The target is subunit IIA of a PTS lactose/cellobiose transporter from Erysipelotrichales: MEQSEAVCFQMIASIGEATACYMEALETAKNGDFVKAGLLIQQGEQNALSCHREHATLLSAMANHEKIEISLLLMHAEDQMMNGEMIKLMVKELIEVYQTIKA

The starting binder is a nanobody, numbered here straight along its chain: QVQLVESGGGLVQVGGSLRLSCVVSGSSVNLIILGWYRQAPGKRREMVADIYDSGVTEYAGSVKGRFTISRDNAKKTSYLQMNNVKPEDTGVYYCRLLSSGDYWGQGTQVTVSS

Predicted complex (target, then binder):
């Protein structure tokens, strides 16, 4: 297994965990527990930072003139990484809406 | 368009402290993650610290407990407080921004002398 393949799988796993945290945070906020929802967002962000750290190993390899093969797995990992950031953005906005409604 | 400007690099004695700053300027940008990376002579560029707009952080194991990353969202600035520096901290320090894309600064040299 190539080093870049392992990085891609780790990225997908990490951002998957982050996204799960964000979706749980939204559900928690819908039930009125905004403190727990905030903690779940932070937990998700910790997992997302791990994903971005793994992505940086690919960037570092490029700086050392190593070839990075473009594959469907790499494109999938990139897509999941960015989707996780967009999901977080939307979840945070929706939580604010629920805070306003329930205030 | 988007520019990252590092400052605060220089010569520092072993055990000393140094504070790096990175100011983000340009068009309206969403500053998702601000980070610091470094490249030592003969080594690969490596992550030092990252911080989300929320304040959630991650550190490389080699700097944990000695370095602190922070950010001022209003000033679009990140800071790396480097304490108890060691010779292995010598290198070029790059500011990184994750926004709609990945952006890097020019780098600032940090040299730890004994």
């Amino acid at each position: 297994m190539e080093q870049s393949e392992a990085v891609c799988f780790q990225m997908i796993a990490s951002i998957g965990e982050a996204t799960a945290c964000y979706m749980e945070a939204l559900e928690t906020a819908k039930n009125g527990d905004f403190v727990k929802a905030g903690l779940l967002i932070q937990q998700g962000e910790q997992n997302a930072l791990s994903c971005h750290r793994e992505h940086a190993t690919l960037l570092s390899a490029m700086a050392n003139h190593e070839k990075i093969e473009i594959s469907l797995l790499l494109m999938h990992a990139e897509d999941q990484m960015m989707n996780g950031e967009m999901i977080k953005l939307m979840v945070k906005e929706l939580i604010e809406v629920y805070q306003t409604i329930k205030a | 368009q988007v520019q990252l400007v590092e400052s605060g690099g220089g010569l520092v004695q072993v055990g000393g402290s140094l504070r790096l700053s990175c100011v983000v300027s340009g068009s309206s940008v969403n500053l998702i993650i601000l980070g610091w990376y470094r490249q030592a002579p003969g080594k690969r560029r490596e992550m030092v610290a990252d911080i989300y707009d929320s304040g959630v952080t991650e550190y490389a194991g080699s700097v944990k407990g000695r370095f602190t990353i922070s950010r001022d969202n209003a000033k679009k600035t990140s800071y790396l407080q480097m304490n108890n520096v060691k010779p292995e901290d010598t290198g070029v320090y790059y500011c990184r921004l994750l926004s709609s894309g990945d952006y890097w600064g020019q780098g600032t040299q940090v040299t730890v002398s004994s």

The site is a helical surface, mostly the stretch from target Q42 to A61, with E85 and K88 alongside. Nothing was measured in the lab: every structure and every outcome below is a computer prediction.

At the start, the nanobody's CDR2 loop did much of the work. Its Y52 lay against target E45, A48 and L49 and hydrogen-bonded to E85, while its V56 covered Q42, E45 and Q46. Binder D53 and E58 formed salt bridges with target K88 and R53, respectively. Each trial was compared with the parent, the best design up to that point.

The first trial, D53F+T57S+L98Q, was predicted to weaken binding. In the parent, binder D53 paired with target K88, the backbone of T57 hydrogen-bonded to target Q46, and L98 in CDR3 rested on target H52. Phenylalanine cannot form a salt bridge and glutamine is more polar than leucine, but the variant could not be placed reliably, so the cause is open.

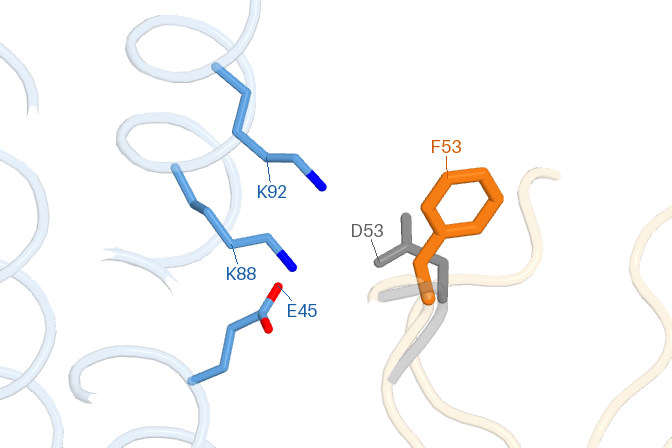
D53F laid onto the parent's pose near target E45, K88 and K92, with the old side chain gray, the new one orange and target residues blue. In every panel, a dashed line is a polar contact in that particular model; the text follows the consensus of the predictions, so the two can differ.

Y52W, on its own, also weakened predicted binding, and no dependable complex emerged. Tryptophan keeps an aromatic ring but is wider than tyrosine, and may fit poorly between target E45, A48, L49 and E85.

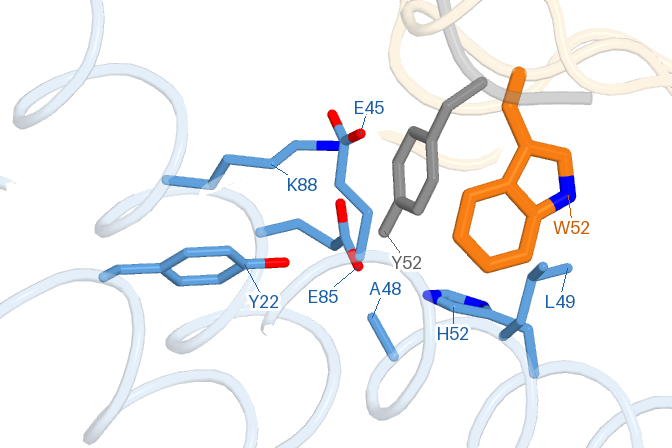
Y52W among target E45, A48, L49, H52 and E85.

With I33N+D53N+S54K, binding was expected to weaken. Binder I33, in CDR1, had given target L49 and H52 a nonpolar partner, and S54 had hydrogen-bonded to target E45. The mutations made the first position polar, lengthened the second and took away the charge that paired D53 with target K88. The variant's position was too uncertain to tell which mattered.

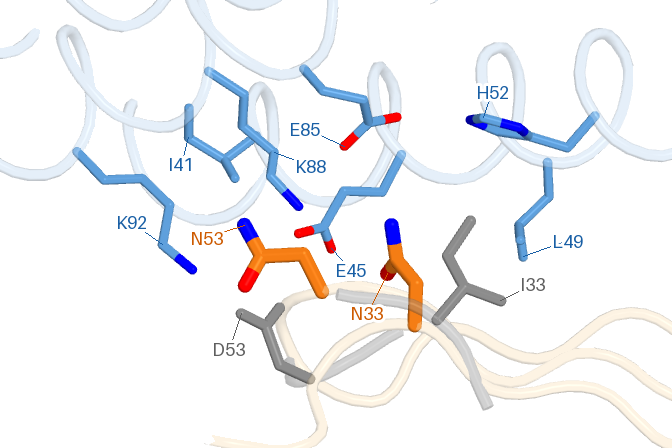
I33N and D53N laid onto the parent's pose near target E45, L49, H52 and K88.

I32S+Y52F+D53S was predicted to weaken binding and gave no trustworthy pose. Binder I32 had only grazed target E85. The other mutations removed the hydroxyl that bonded to E85 and the charge that faced target K88, though neither loss can be blamed individually.

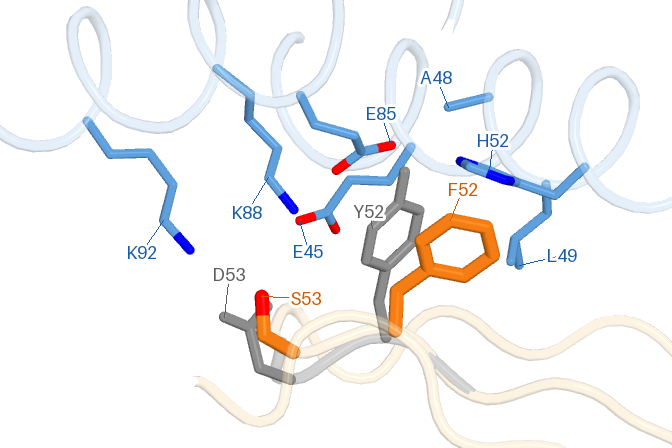
Y52F and D53S laid onto the parent's pose near target E45, L49, E85 and K88.

R96Y, in CDR3, was predicted to strengthen binding and became the parent. The arginine had only brushed target H52 and H55, whereas the tyrosine settled against target L59. An uncharged ring plausibly suits that nonpolar neighbor better. Other contacts adjusted too: binder L98 reached target M81, and the backbone hydrogen bond from binder R45 moved from target S60 to N64.

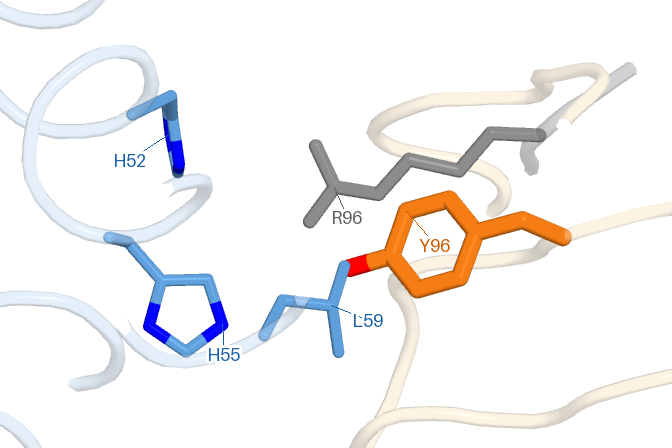
R96Y beside target H52, H55 and L59.

Y52L+D53N+Y96R sharply weakened predicted binding, leaving no reliable pose. It undid the tyrosine at 96, replaced the ring that now lay on target L49 and H52, and removed the salt bridge to target K88. The reversal probably explains part of the drop.

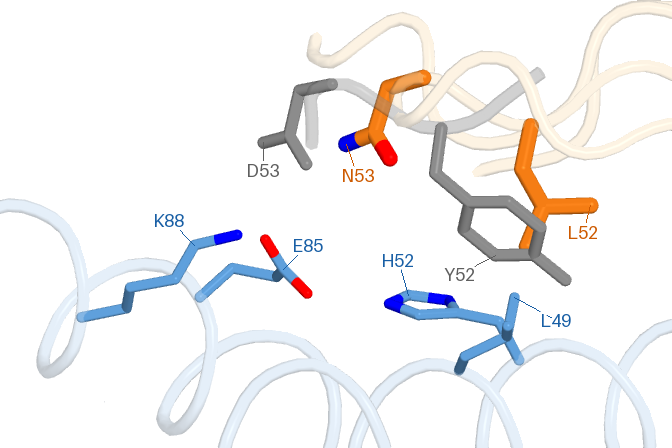
Y52L and D53N near target L49, H52, E85 and K88.

For I32Y alone, the prediction was weaker binding. In this parent the isoleucine sat against target E85. The tyrosine variant could not be docked with certainty, so the contacts offer no explanation.

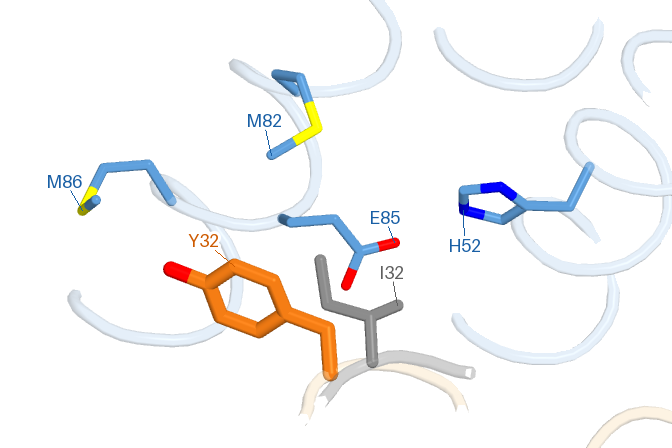
I32Y near target H52, M82, E85 and M86.

I32Y+Y52N+T57F left predicted binding about the same, and the parent stayed. Binder Y32 lay against target M82 and E85, while N52 gave up the tyrosine's hold on L49 and H52 and only skimmed E45 and K88. F57 lightly met target L49, where threonine had no lasting contact. Gains and losses may have canceled.

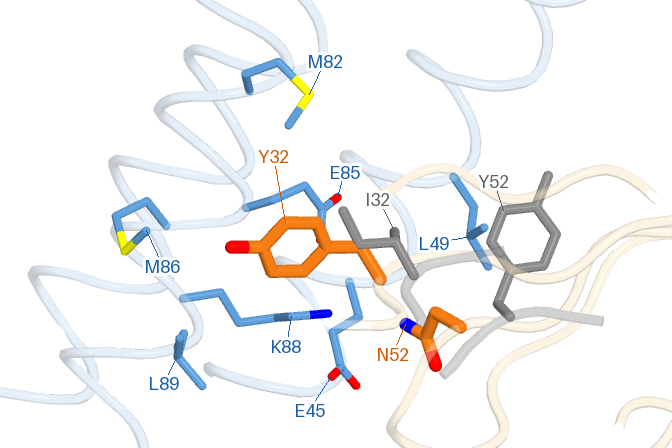
I32Y and Y52N near target E45, L49, M82, E85 and K88.

I32Y+D50N+T57F was predicted to strengthen binding greatly, and all three mutations were carried forward. The nanobody shifted on the target. Y32 had no lasting contact, N50 came just within reach of target L49 and R53, and the backbone of F57 hydrogen-bonded to target Q46. Binder I33 regained target L49, and framework residues Y37 and R45 rested on target A56 and S60.

This variant differed from the previous one only in having asparagine at 50 and keeping tyrosine at 52. Removing a charge near target L49 may have helped the surfaces close, but D50N was never tested alone.

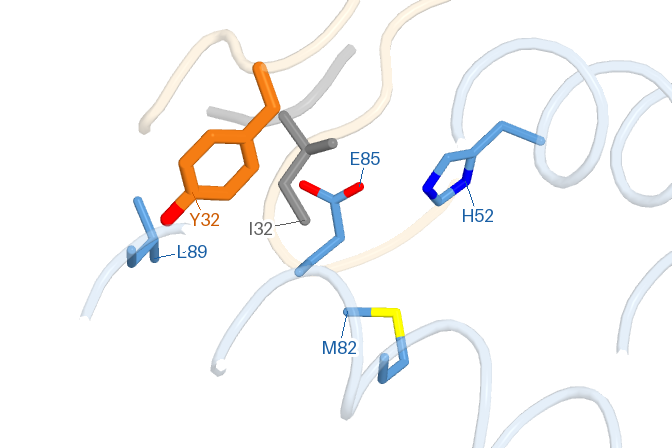
I32Y with target H52, M82, E85 and L89.

Y52H+D53E+D102E was expected to weaken binding severely, and no convincing complex formed. Binder Y52 had been back against target E45, A48 and L49, bonded to E85, and histidine is smaller and more polar. The other mutations lengthened acidic side chains, one already close to the like charge of target E45, the other at the edge of target H55 and L59.

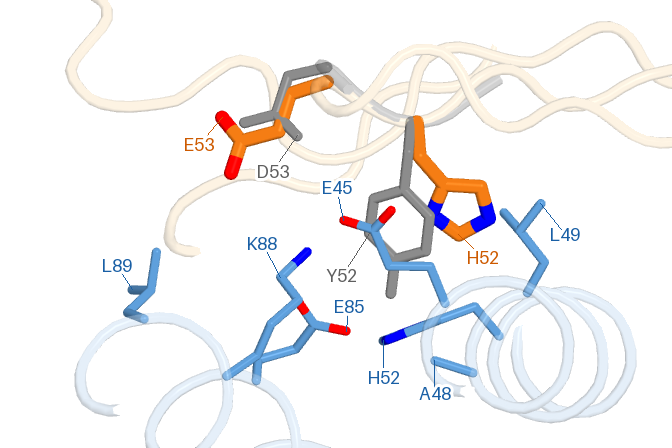
Y52H and D53E laid onto the parent's pose near target E45, L49, E85 and K88.

Y52W, tried on this newer parent, weakened predicted binding by a wide margin. Once more the tyrosine's contacts gave way to an uncertain pose, which supports the idea that the larger ring does not fit.

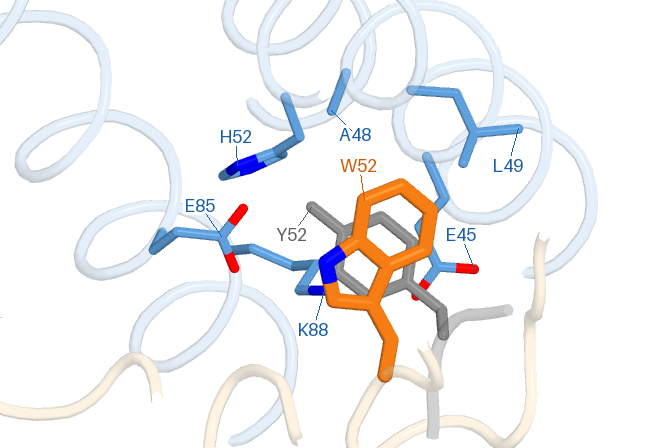
Y52W with target E45, A48, L49, E85 and K88.

Y52N by itself was predicted to weaken binding. The asparagine lost target A48, L49 and the bond to E85, making only glancing contact with E45 and K88, and binder V56 let go of target Q42. A short polar side chain seems unable to cover this patch.

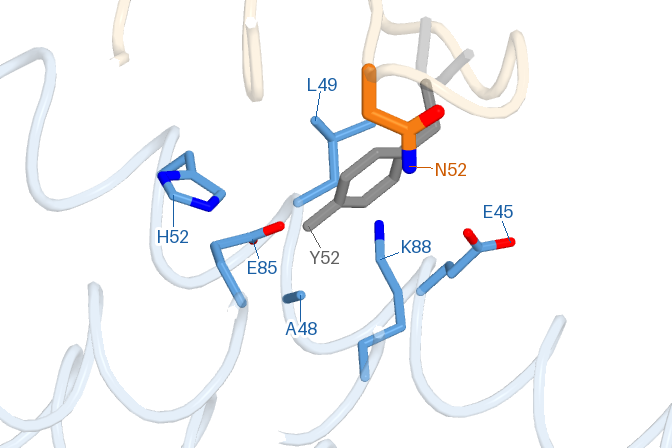
Y52N with target E45, A48, L49, E85 and K88.

Y52G+E58P+L98F brought a steep fall in predicted binding. Glycine made none of the tyrosine's contacts, and proline still touched target R53 but could not form the salt bridge. F98 spread from target H52 onto M81, M82 and E85, yet the binder shifted, pulling its I33 off target L49 and its M47 off target R53. The extra CDR3 contact apparently could not repay those losses.

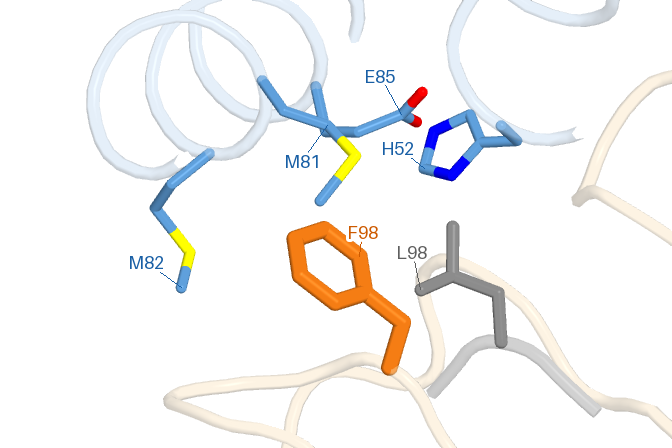
L98F against target H52, M81, M82 and E85.

I33V+V56A+Y96F was also predicted to weaken binding greatly, and the nanobody took a different pose. Binder position 33 left target L49 and H52 for a faint contact with L59, position 56 moved from Q42, E45 and Q46 to H52, and position 96 moved from A56 to L59. Each mutation trims only a little, but together they may have loosened the fit that held the binder in place.

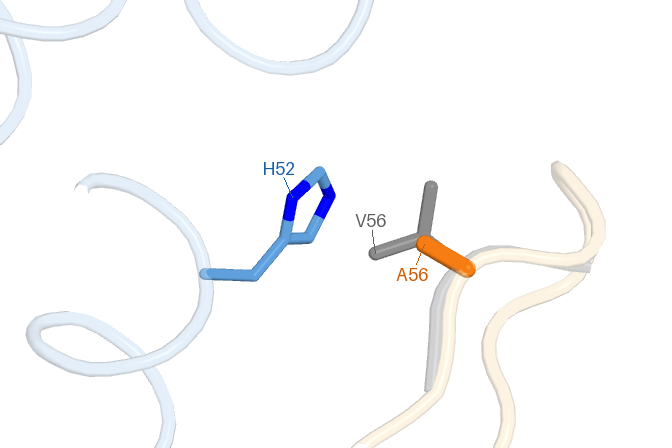
V56A near target H52, with the old binder laid onto the new pose.

With I33N+Y52H+F57L, predicted binding was far weaker and no pose was dependable. Binder I33 and Y52 had both covered target L49, so making both more polar may have deprived it of suitable partners. F57 had bonded to target Q46 through its backbone, which leucine could in principle still do.

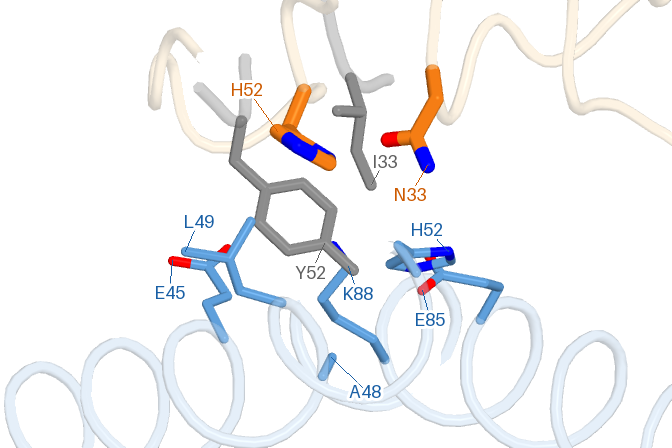
Y52H and I33N near target E45, A48, L49 and H52.

Y32E+F57Y+L98V was predicted to strengthen binding and became the new parent. Binder Y57 kept the backbone bond to target Q46, and E58 added contact with target L49. However, V98 touched target H52 less than leucine had, and E32 brought a negative charge near target E85 where tyrosine had made no lasting contact. These contacts do not readily explain the gain.

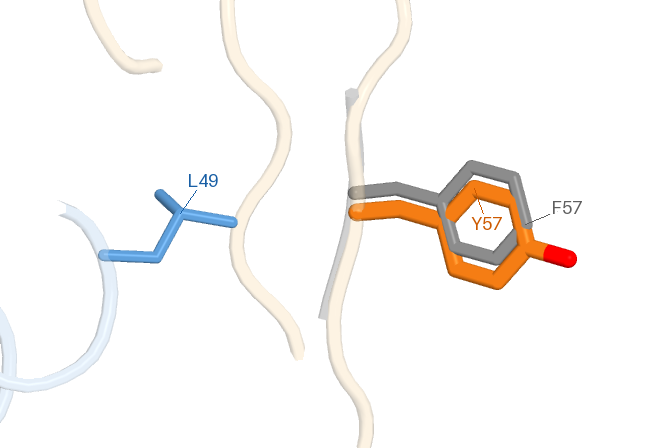
F57Y near target L49.

Y52M made no appreciable difference to predicted binding, so the tyrosine stayed. Methionine covered target E45, A48 and L49 without the hydrogen bond to E85, suggesting that filling this space matters more than that bond. Other changes may have offset each other, as binder E32 gained a salt bridge to target K88 and D102 lost a hydrogen bond to target H55.

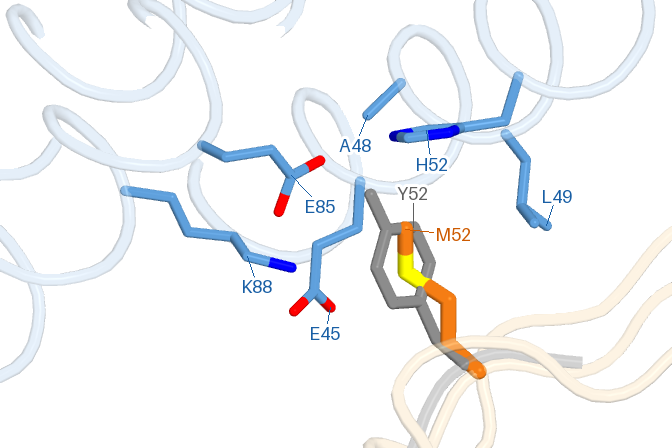
Y52M with target E45, A48, L49, E85 and K88.

The best design overall carried I32E+D50N+T57Y+R96Y+L98V relative to the start, and was predicted to bind far more strongly, with a confidently modelled interface: QVQLVESGGGLVQVGGSLRLSCVVSGSSVNLEILGWYRQAPGKRREMVANIYDSGVYEYAGSVKGRFTISRDNAKKTSYLQMNNVKPEDTGVYYCYLVSSGDYWGQGTQVTVSS

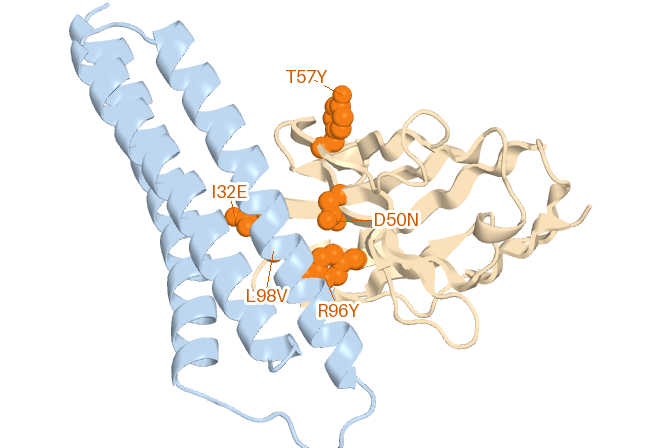
The whole final complex, with the target pale blue, the binder pale orange and the side chains that differ from the start as orange spheres.

The predictions favor a binder that covers target L49 and its neighbors with well-fitted, largely nonpolar side chains. Binder position 52 has the clearest requirements: tyrosine or methionine suited the patch formed by target E45, A48 and L49, while bulky tryptophan and short, polar asparagine each weakened predicted binding as single mutations. Binder I33 and V56 extend that cover to target H52, Q42 and Q46, and combinations that shrank them or made I33 polar fared poorly.

Farther along the helix, the predictions favor tyrosine over arginine at binder position 96, near target A56 and L59, where framework Y37 and W104 also rest on A56. The favored polar contacts run from binder E58 to target R53, S54 to E45, D102 to H55, and the backbone at 57 to Q46. Asparagine at 50, an aromatic residue at 57, glutamate at 32 and valine at 98 are supported only as parts of combinations. Replacing binder D53 calls for caution, since every variant that did so was predicted to bind more weakly, though always alongside other mutations. Extra contact elsewhere is not favored when it comes at the cost of the grip around target L49 and R53.